# A minibinder at an arginine-rich site

An arginine on a loop was the landmark of this site, next to a sheet lined with more arginines and a hydrophobic patch. The target was an NADH:ubiquinone oxidoreductase intermediate-associated protein 30 domain-containing protein from Chlorobiaceae, and its partner was a 76-residue minibinder.

Target sequence: MQERVICDFTNPQCLKWHSVDDEVMGGVSESRFQRGDDGAGVFEGVLSTRNSGGFASVRTFLKERDFRGFLGIRLLVKGDGRRYSFRIRNDDRYDGIVYRSDFQTVAGGWQEVDLPFNAFTASFRGRVIEDAEPLELASIVQIGVLISKEHSGAFRLEIKSIRAYGPEPDALKA

Starting binder: MEELIRRLERTAGENPFHKETVERMKALLRQNPLDVYRIIMYLDMLLDEHLPEGLGAENYEFFNQAADALVDFAEQ

This is the structural model for those sequences.
Amino acid sequence: MQERVICDFTNPQCLKWHSVDDEVMGGVSESRFQRGDDGAGVFEGVLSTRNSGGFASVRTFLKERDFRGFLGIRLLVKGDGRRYSFRIRNDDRYDGIVYRSDFQTVAGGWQEVDLPFNAFTASFRGRVIEDAEPLELASIVQIGVLISKEHSGAFRLEIKSIRAYGPEPDALKA
Amino acid sequence: MEELIRRLERTAGENPFHKETVERMKALLRQNPLDVYRIIMYLDMLLDEHLPEGLGAENYEFFNQAADALVDFAEQ
């Protein structure tokens, strides 16, 4: 099994993450992404639907962008029972086509989540792009996590690591 | 910048909510013109997460047109 570490939050040199939420335009949802006491990244905050908002997100730009040969994203997370969305962008634009895959979390337990690249769906401003180009594995430029659409209230997702996983190496006949 | 602001104001028209939203955008941009990128990212996710069913058709069209104006400005 071949893996590439994208981010391991026990490593202080993990990628810098940027928050984007509805506060920018006067929404009352708030979020933060910080290293916790156990070395995981902690994405947490409060969602509010009062001002047509109700999302929170974090994203980062990757230094190593070529993922040809890998099959998908592997997350090690501890959630709160809410559904989260993993996002990929093939360029450095601030808008445009996003490739996304949702994952369900369980409250209070660490879980490994595999998100195959071929299961990501493309959208642009809420419109599903059915004839979109496949996710470009040679140029995965941005990744992110988003929560929206659920009830107002507190949310918390701990992320220990984000990896890319690949096929098993061809086993040598021993 | 002035051309972007005029375009946003035309997009808002006479709708009070859209006008208030444009005034918030103008205030952010006066403080820091690089907030154009933050506003673009916010609108992109708002439209993606709330679709016309959640926003209503009039609001969706306003946000979509505002996003186009901001992206066009940022890409010049």
């Amino acid at each position: 099994m071949q893996e590439r570490v994208i981010c391991d939050f026990t490593n202080p040199q993990c990628l810098k993450w940027h928050s984007v939420d509805d506060e920018v335009m006067g929404g009352v949802s708030e979020s933060r992404f910080q290293r916790g006491d156990d070395g995981a990244g902690v994405f947490e905050g409060v969602l509010s639907t009062r001002n047509s908002g109700g999302f929170a997100s974090v994203r980062t730009f990757l230094k190593e962008r070529d993922f040809r040969g890998f099959l998908g994203i592997r997350l090690l997370v501890k959630g709160d029972g809410r559904r989260y969305s993993f996002r990929i962008r093939n360029d450095d634009r601030y808008d445009g086509i996003v490739y996304r895959s949702d994952f369900q979390t369980v409250a209070g337990g660490w879980q490994e989540v595999d998100l195959p690249f071929n299961a990501f769906t493309a959208s642009f401003r809420g419109r599903v792009i059915e004839d979109a180009e496949p996710l470009e594995l040679a140029s995965i430029v941005q990744i992110g996590v988003l929560i929206s659409k659920e009830h107002s209230g507190a949310f918390r997702l701990e992320i220990k690591s984000i990896r890319a996983y690949g096929p098993e190496p061809d086993a040598l006949k021993a | 910048m002035e051309e972007l602001i005029r375009r946003l104001e035309r997009t808002a028209g006479e709708n009070p909510f859209h006008k208030e939203t444009v005034e918030r955008m103008k205030a952010l941009l006066r403080q820091n013109p690089l907030d154009v990128y933050r506003i673009i990212m916010y609108l992109d996710m708002l439209l993606d997460e709330h679709l016309p069913e959640g926003l209503g058709a009039e609001n969706y069209e306003f946000f979509n047109q505002a996003a186009d104006a901001l992206v066009d400005f940022a890409e010049q």

That landmark, target Arg125, met binder helices 3 and 4. Helix 3 also crossed the sheet, while helix 2 rested against target Val24 and Met25. Each mutant was made from, and compared with, the best design so far, called the parent. All structures and binding outcomes here were computed rather than measured.

## 1. His50→Thr

The His50→Thr mutant's predicted grip was about as tight as the parent's. On helix 3, histidine had hydrogen-bonded to the backbone of target Gly53, whereas threonine only grazed target Ser52 and Lys149. That bond apparently mattered little, and the parent stayed.

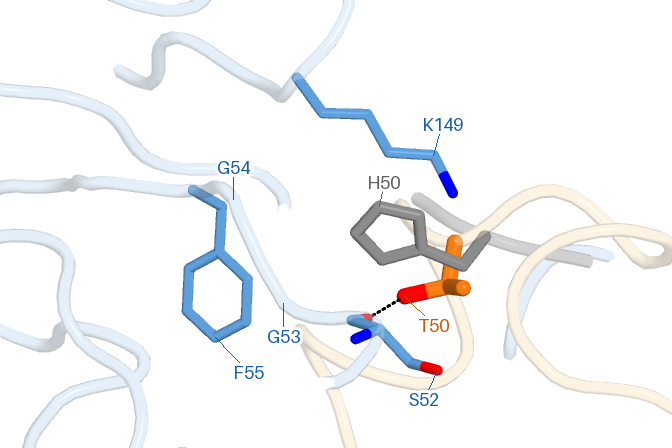
His50→Thr near target Ser52, Gly53 and Lys149, with the old side chain gray, the new one orange and target residues blue. Throughout, dashed lines are the polar contacts of just the one model drawn; the text follows the consensus of the predictions, so the two can differ.

## 2. His50→Phe

Carrying His50→Phe, the binder was predicted to be much like the parent. The ring traded the backbone hydrogen bond for packing against target Gly53, Gly54 and Phe55. The exchange seemed an even one, so histidine remained.

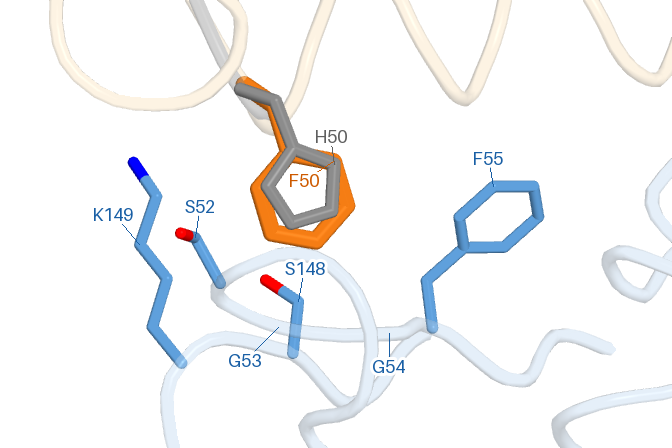
His50→Phe beside target Gly53, Gly54 and Phe55.

## 3. Phe17→Leu

The Phe17→Leu mutant showed essentially unchanged computed binding. Neither side chain made lasting contact with the target from this helix 2 position, which probably explained the indifference. The mutation was not kept.

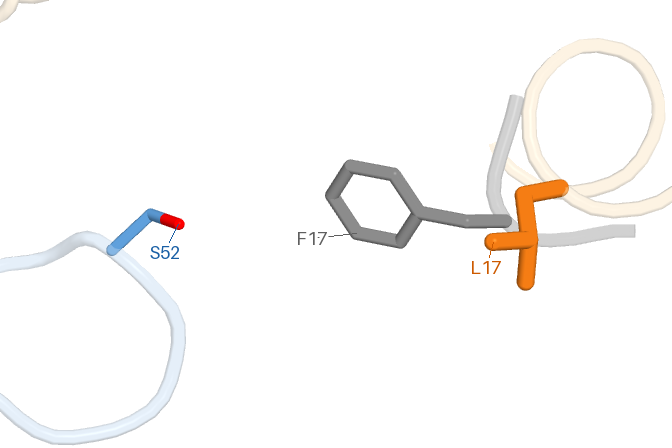
Phe17→Leu shown with target Ser52.

## 4. Phe17→Tyr and Leu46→Thr

With Phe17→Tyr and Leu46→Thr, the binder was expected to bind about as before. Tyrosine just brushed target Ser52. On helix 3, leucine had leaned on target Phe55, while the smaller threonine scarcely reached it. That packing was either dispensable or compensated, and neither mutation went forward.

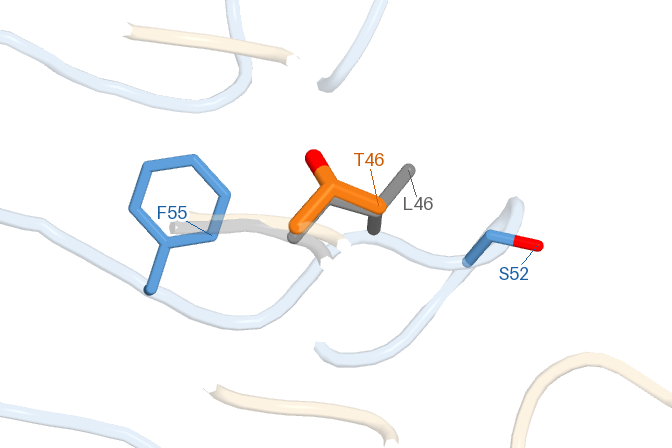
Leu46→Thr beside target Ser52 and Phe55.

## 5. Asp44→Ser

Asp44→Ser left the modelled hold about as it was. The helix 3 aspartate had formed a salt bridge with target Arg89 but also sat close to the like charge of target Asp95. Serine made only glancing contact, so losing attraction and repulsion together may have evened out. The parent kept its aspartate.

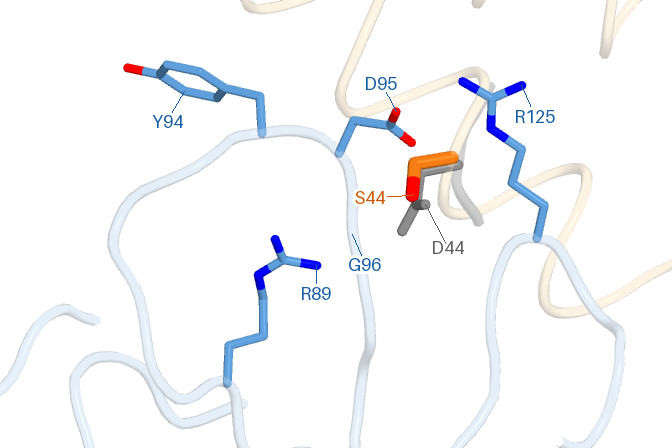
Asp44→Ser among target Arg89, Tyr94 and Asp95.

## 6. Asp48→Asn

The Asp48→Asn mutant's predicted grip was tighter, and it became the parent. This helix 3 residue gave up salt bridges to target Arg87 and Arg100, yet kept its hydrogen bonds to target Ser123 and the Gly126 backbone, and still lay against target Arg125.

An amide costs less to strip of water than a carboxylate, so it plausibly made those bonds more cheaply. It may also have eased repulsion from the neighbouring binder Glu49.

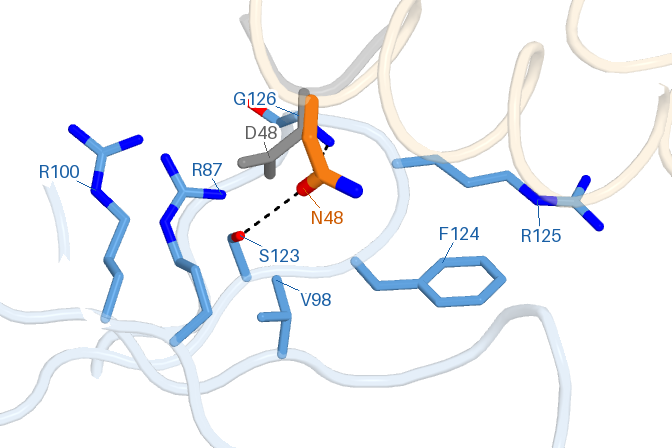
Asp48→Asn with target Arg87, Arg100, Ser123, Arg125 and Gly126.

## 7. Arg24→Gly and Tyr37→Gln

Carrying Arg24→Gly and Tyr37→Gln, the design was predicted to be a weaker binder and was set aside. Arg24 on helix 2 had rested on target Met25 and hydrogen-bonded to its backbone; glycine did neither. On helix 3, glutamine still met target Tyr94, as tyrosine had. The lost arginine contacts, a floppier helix or the missing aromatic ring could each have contributed.

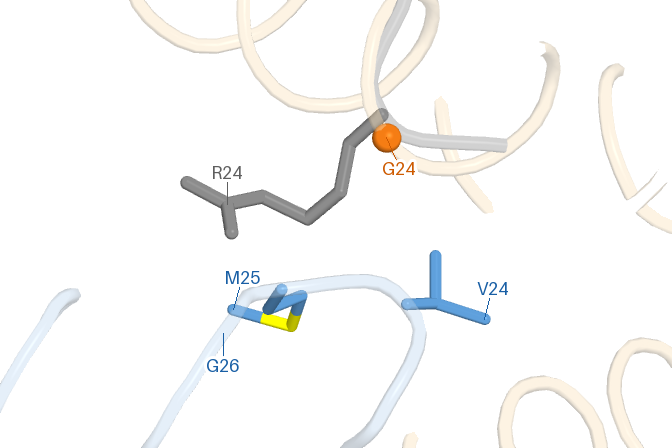
Arg24→Gly opposite target Val24, Met25 and Gly26.

## 8. Ile40→Phe

The Ile40→Phe mutant showed reduced computed binding and was dropped. Isoleucine on helix 3 had touched target Tyr94, and phenylalanine reached target Asp95 as well. However, binder Met41 lost its packing with that tyrosine and binder Asp44 with that aspartate, suggesting that the ring crowded out its neighbours.

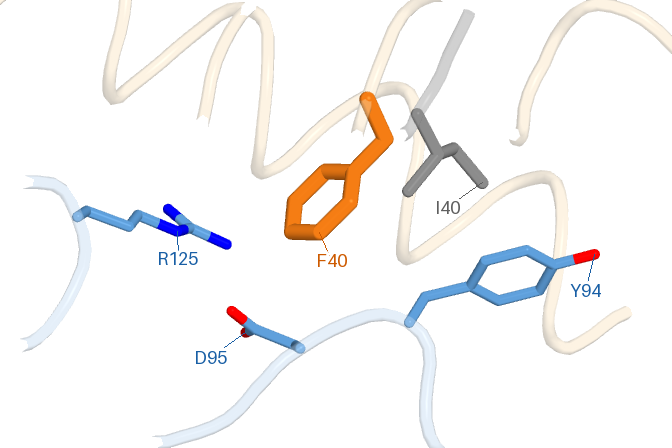
Ile40→Phe with target Tyr94, Asp95 and Arg125.

## 9. Met45→Glu and Glu49→Ala

With Met45→Glu and Glu49→Ala, the binder was expected to bind more readily, and this mutant became the parent. Methionine had covered target Val20, Phe55 and Leu146. Glutamate stayed against the valine and phenylalanine, adding a hydrogen bond to target Ser57 and salt bridges to target Arg59 and Arg89.

One turn along helix 3, alanine surrendered Glu49's bridge to target Arg87, but still fitted against target Phe55 and Leu146 and used its backbone to hydrogen-bond to target Ser148. Binder Asp44 also gained a bridge to target Arg59. The negative charge had probably moved to a better spot, though neither mutation was tested alone.

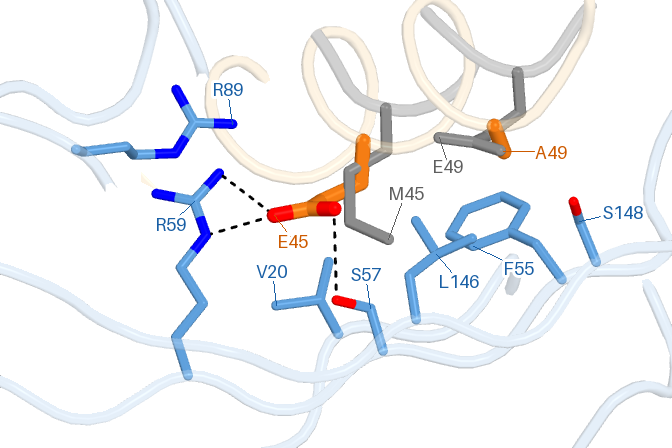
Met45→Glu and Glu49→Ala facing target Phe55, Ser57, Arg59, Arg89, Leu146 and Ser148.

## 10. Leu47→Met

Leu47→Met left the modelled hold much the same, and leucine stayed. From helix 3, either side chain lay against target Arg125, whose aliphatic stem can accommodate a nonpolar partner. A backbone hydrogen bond to target Gly126 disappeared at no evident cost.

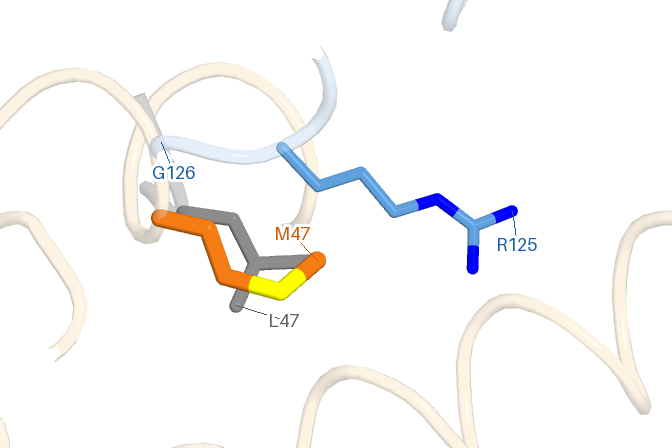
Leu47→Met beside target Arg125 and Gly126.

## 11. Leu51→Gly

The Leu51→Gly mutant's predicted grip was tighter, making it the new parent. In the loop after helix 3, leucine had no persistent target contact, and glycine only skimmed target Gly126. Next door, however, binder Pro52 now settled against target Arg127. Glycine's backbone freedom may have let the loop fit better, even though binder Leu47 and Asn48 gave up backbone hydrogen bonds.

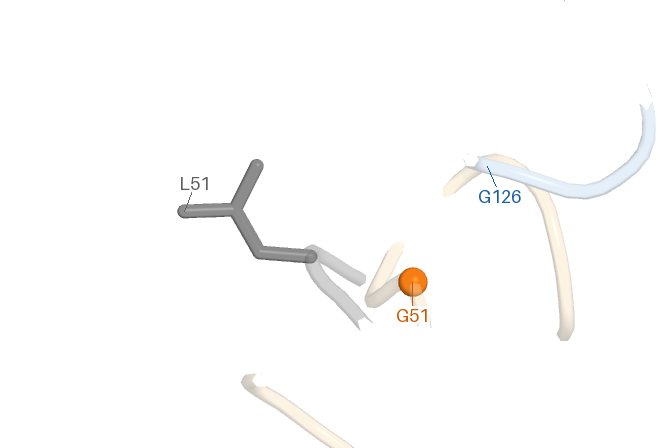
Leu51→Gly near target Gly126.

## 12. Leu47→Lys and Asp68→Leu

Carrying Leu47→Lys and Asp68→Leu, the design was predicted to be a far weaker binder and was discarded. Lysine still lay along target Arg125, but the leucine on helix 4 hardly reached it and could not replace Asp68's salt bridge. Binder Ile40 and Met41 also lost packing. Adding a positive charge beside the arginine while removing its counter-charge was a likely cause, with each mutation's share unresolved.

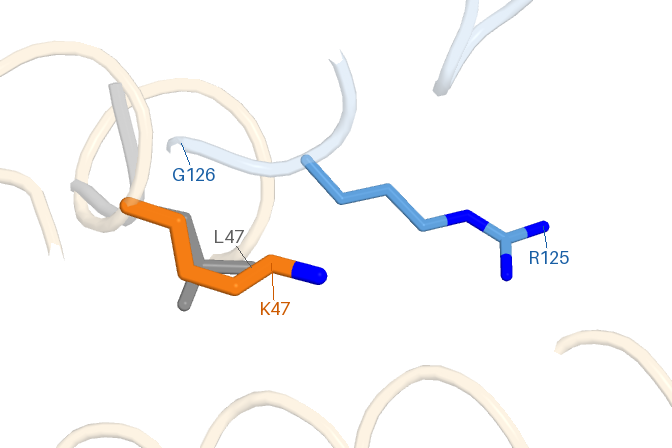
Leu47→Lys beside target Arg125 and Gly126.

## 13. Leu46→Glu and Leu55→Tyr

The mutant with Leu46→Glu and Leu55→Tyr showed greatly reduced computed binding, so the parent stood. Glutamate took leucine's place against target Phe55, and the loop tyrosine pressed on target Ser52, which Leu55 had only grazed. Since threonine had been tolerated at position 46, an unpaired charge against an aromatic ring seemed a likelier problem than losing leucine. The bulkier tyrosine could also have been responsible.

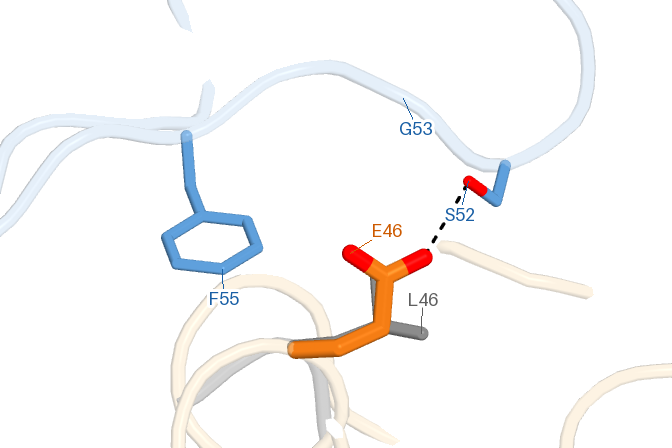
Leu46→Glu with target Ser52, Gly53 and Phe55.

## 14. Glu45→Asp and Leu47→Ile

With Glu45→Asp and Leu47→Ile, the binder was expected to bind less readily, and neither was kept. The direct contacts did not explain this: aspartate still bridged target Arg59 and Arg89, and isoleucine still touched target Arg125. Binder Asn48 did lose its hydrogen bond to the backbone of that last arginine. Both replacements favor helices less than the originals, so helix 3 may have been subtly disturbed.

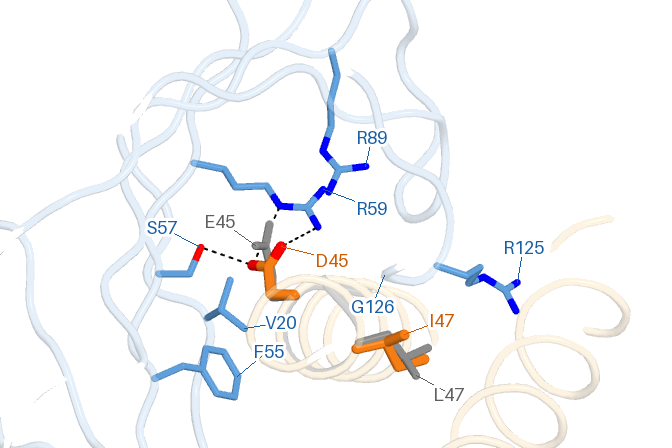
Glu45→Asp and Leu47→Ile with target Ser57, Arg59, Arg89 and Arg125.

## 15. Leu47→Met

Leu47→Met, now in the parent carrying Gly51, again left the modelled hold about as it was. Methionine preserved the packing with target Arg125 but was not adopted. Binder Asn48 lost the same hydrogen bond as in the preceding mutant, so that loss alone seemed insufficient to weaken predicted binding.

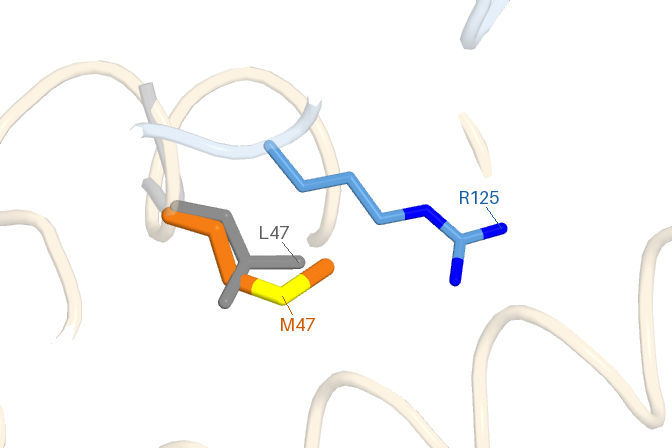
Leu47→Met against target Arg125.

## 16. Glu75→Arg

The Glu75→Arg mutant's predicted grip was neither appreciably tighter nor looser, and glutamate stayed. On helix 4, a salt bridge with target Arg93 gave way to neighbouring positive charges. Water may have screened these long, mobile side chains enough to make the pairing unimportant.

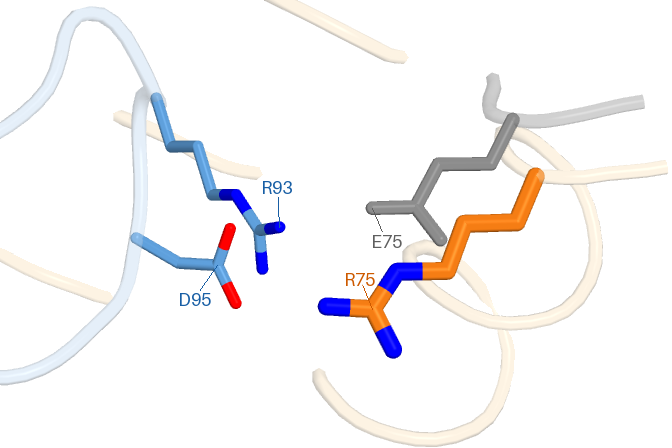
Glu75→Arg near target Arg93 and Asp95.

## 17. His50→Arg

Carrying His50→Arg, the binder was predicted to be on a par with the parent, which was retained. Histidine had been resting against target Gly53, and arginine hydrogen-bonded to that residue's backbone instead. As with threonine and phenylalanine, the position appeared permissive.

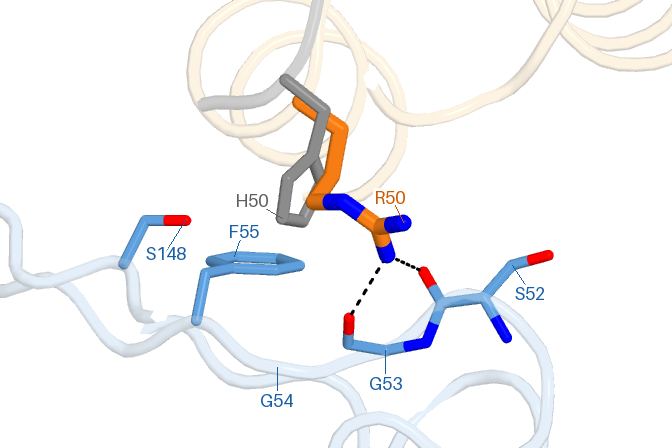
His50→Arg beside target Ser52, Gly53 and Gly54.

## 18. Tyr42→Val and Leu47→Asp

The mutant with Tyr42→Val and Leu47→Asp showed sharply reduced computed binding and was rejected. From helix 3, tyrosine had spanned target Asp21, Asp22, Val24, Met25 and Phe55; valine reached only target Val20 and Val24. Aspartate touched target Arg125 without forming a salt bridge, and binder Asn48 lost its contacts with that arginine. Either the missing ring or the new charge could have done the damage.

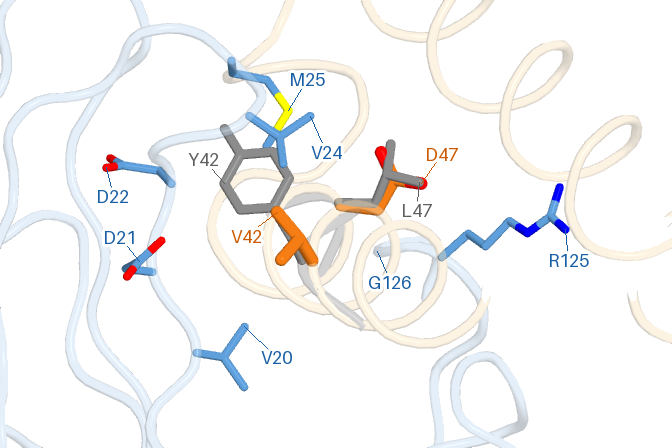
Tyr42→Val and Leu47→Asp with target Val20, Asp21, Asp22, Val24, Met25 and Arg125.

## The final design and the target's preferences

The best design was mutant 11, carrying Met45→Glu, Asp48→Asn, Glu49→Ala and Leu51→Gly. It ranked far above the start in predicted binding, and its interface was modelled with confidence.

Final binder: MEELIRRLERTAGENPFHKETVERMKALLRQNPLDVYRIIMYLDELLNAHGPEGLGAENYEFFNQAADALVDFAEQ

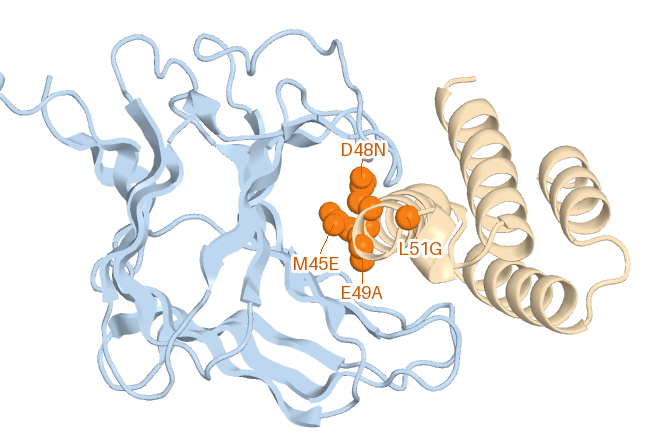
The whole final complex, with the target pale blue, the binder pale orange and side chains that differ from the start as orange spheres.

The predictions favored an interface carried by helix 3, with negative charge placed selectively despite all the target's arginines. They preferred glutamate at binder position 45, reaching target Arg59 and Arg89, together with a small alanine at 49 over target Phe55 and Leu146. Position 48 did better with a neutral hydrogen-bonding amide than an acid, and loop position 51 with glycine than leucine.

Around target Arg125, the favored binders kept leucine or methionine at 47 and aspartate at 68. Against target Met25 they kept tyrosine at 42 and arginine at 24, although the case for needing any of these came only from double mutants. Binder positions 17, 44, 50 and 75 tolerated the substitutions tried.

The predictions argued against a bulky ring at binder position 40. Less certainly, because the mutations came in pairs, they also argued against charge at 46 or 47, a shorter acid at 45, isoleucine at 47, glutamine at 37 and tyrosine at 55. Overall, they favored well-placed acids facing target Arg59, Arg89 and Arg125, with snug, uncharged packing around them.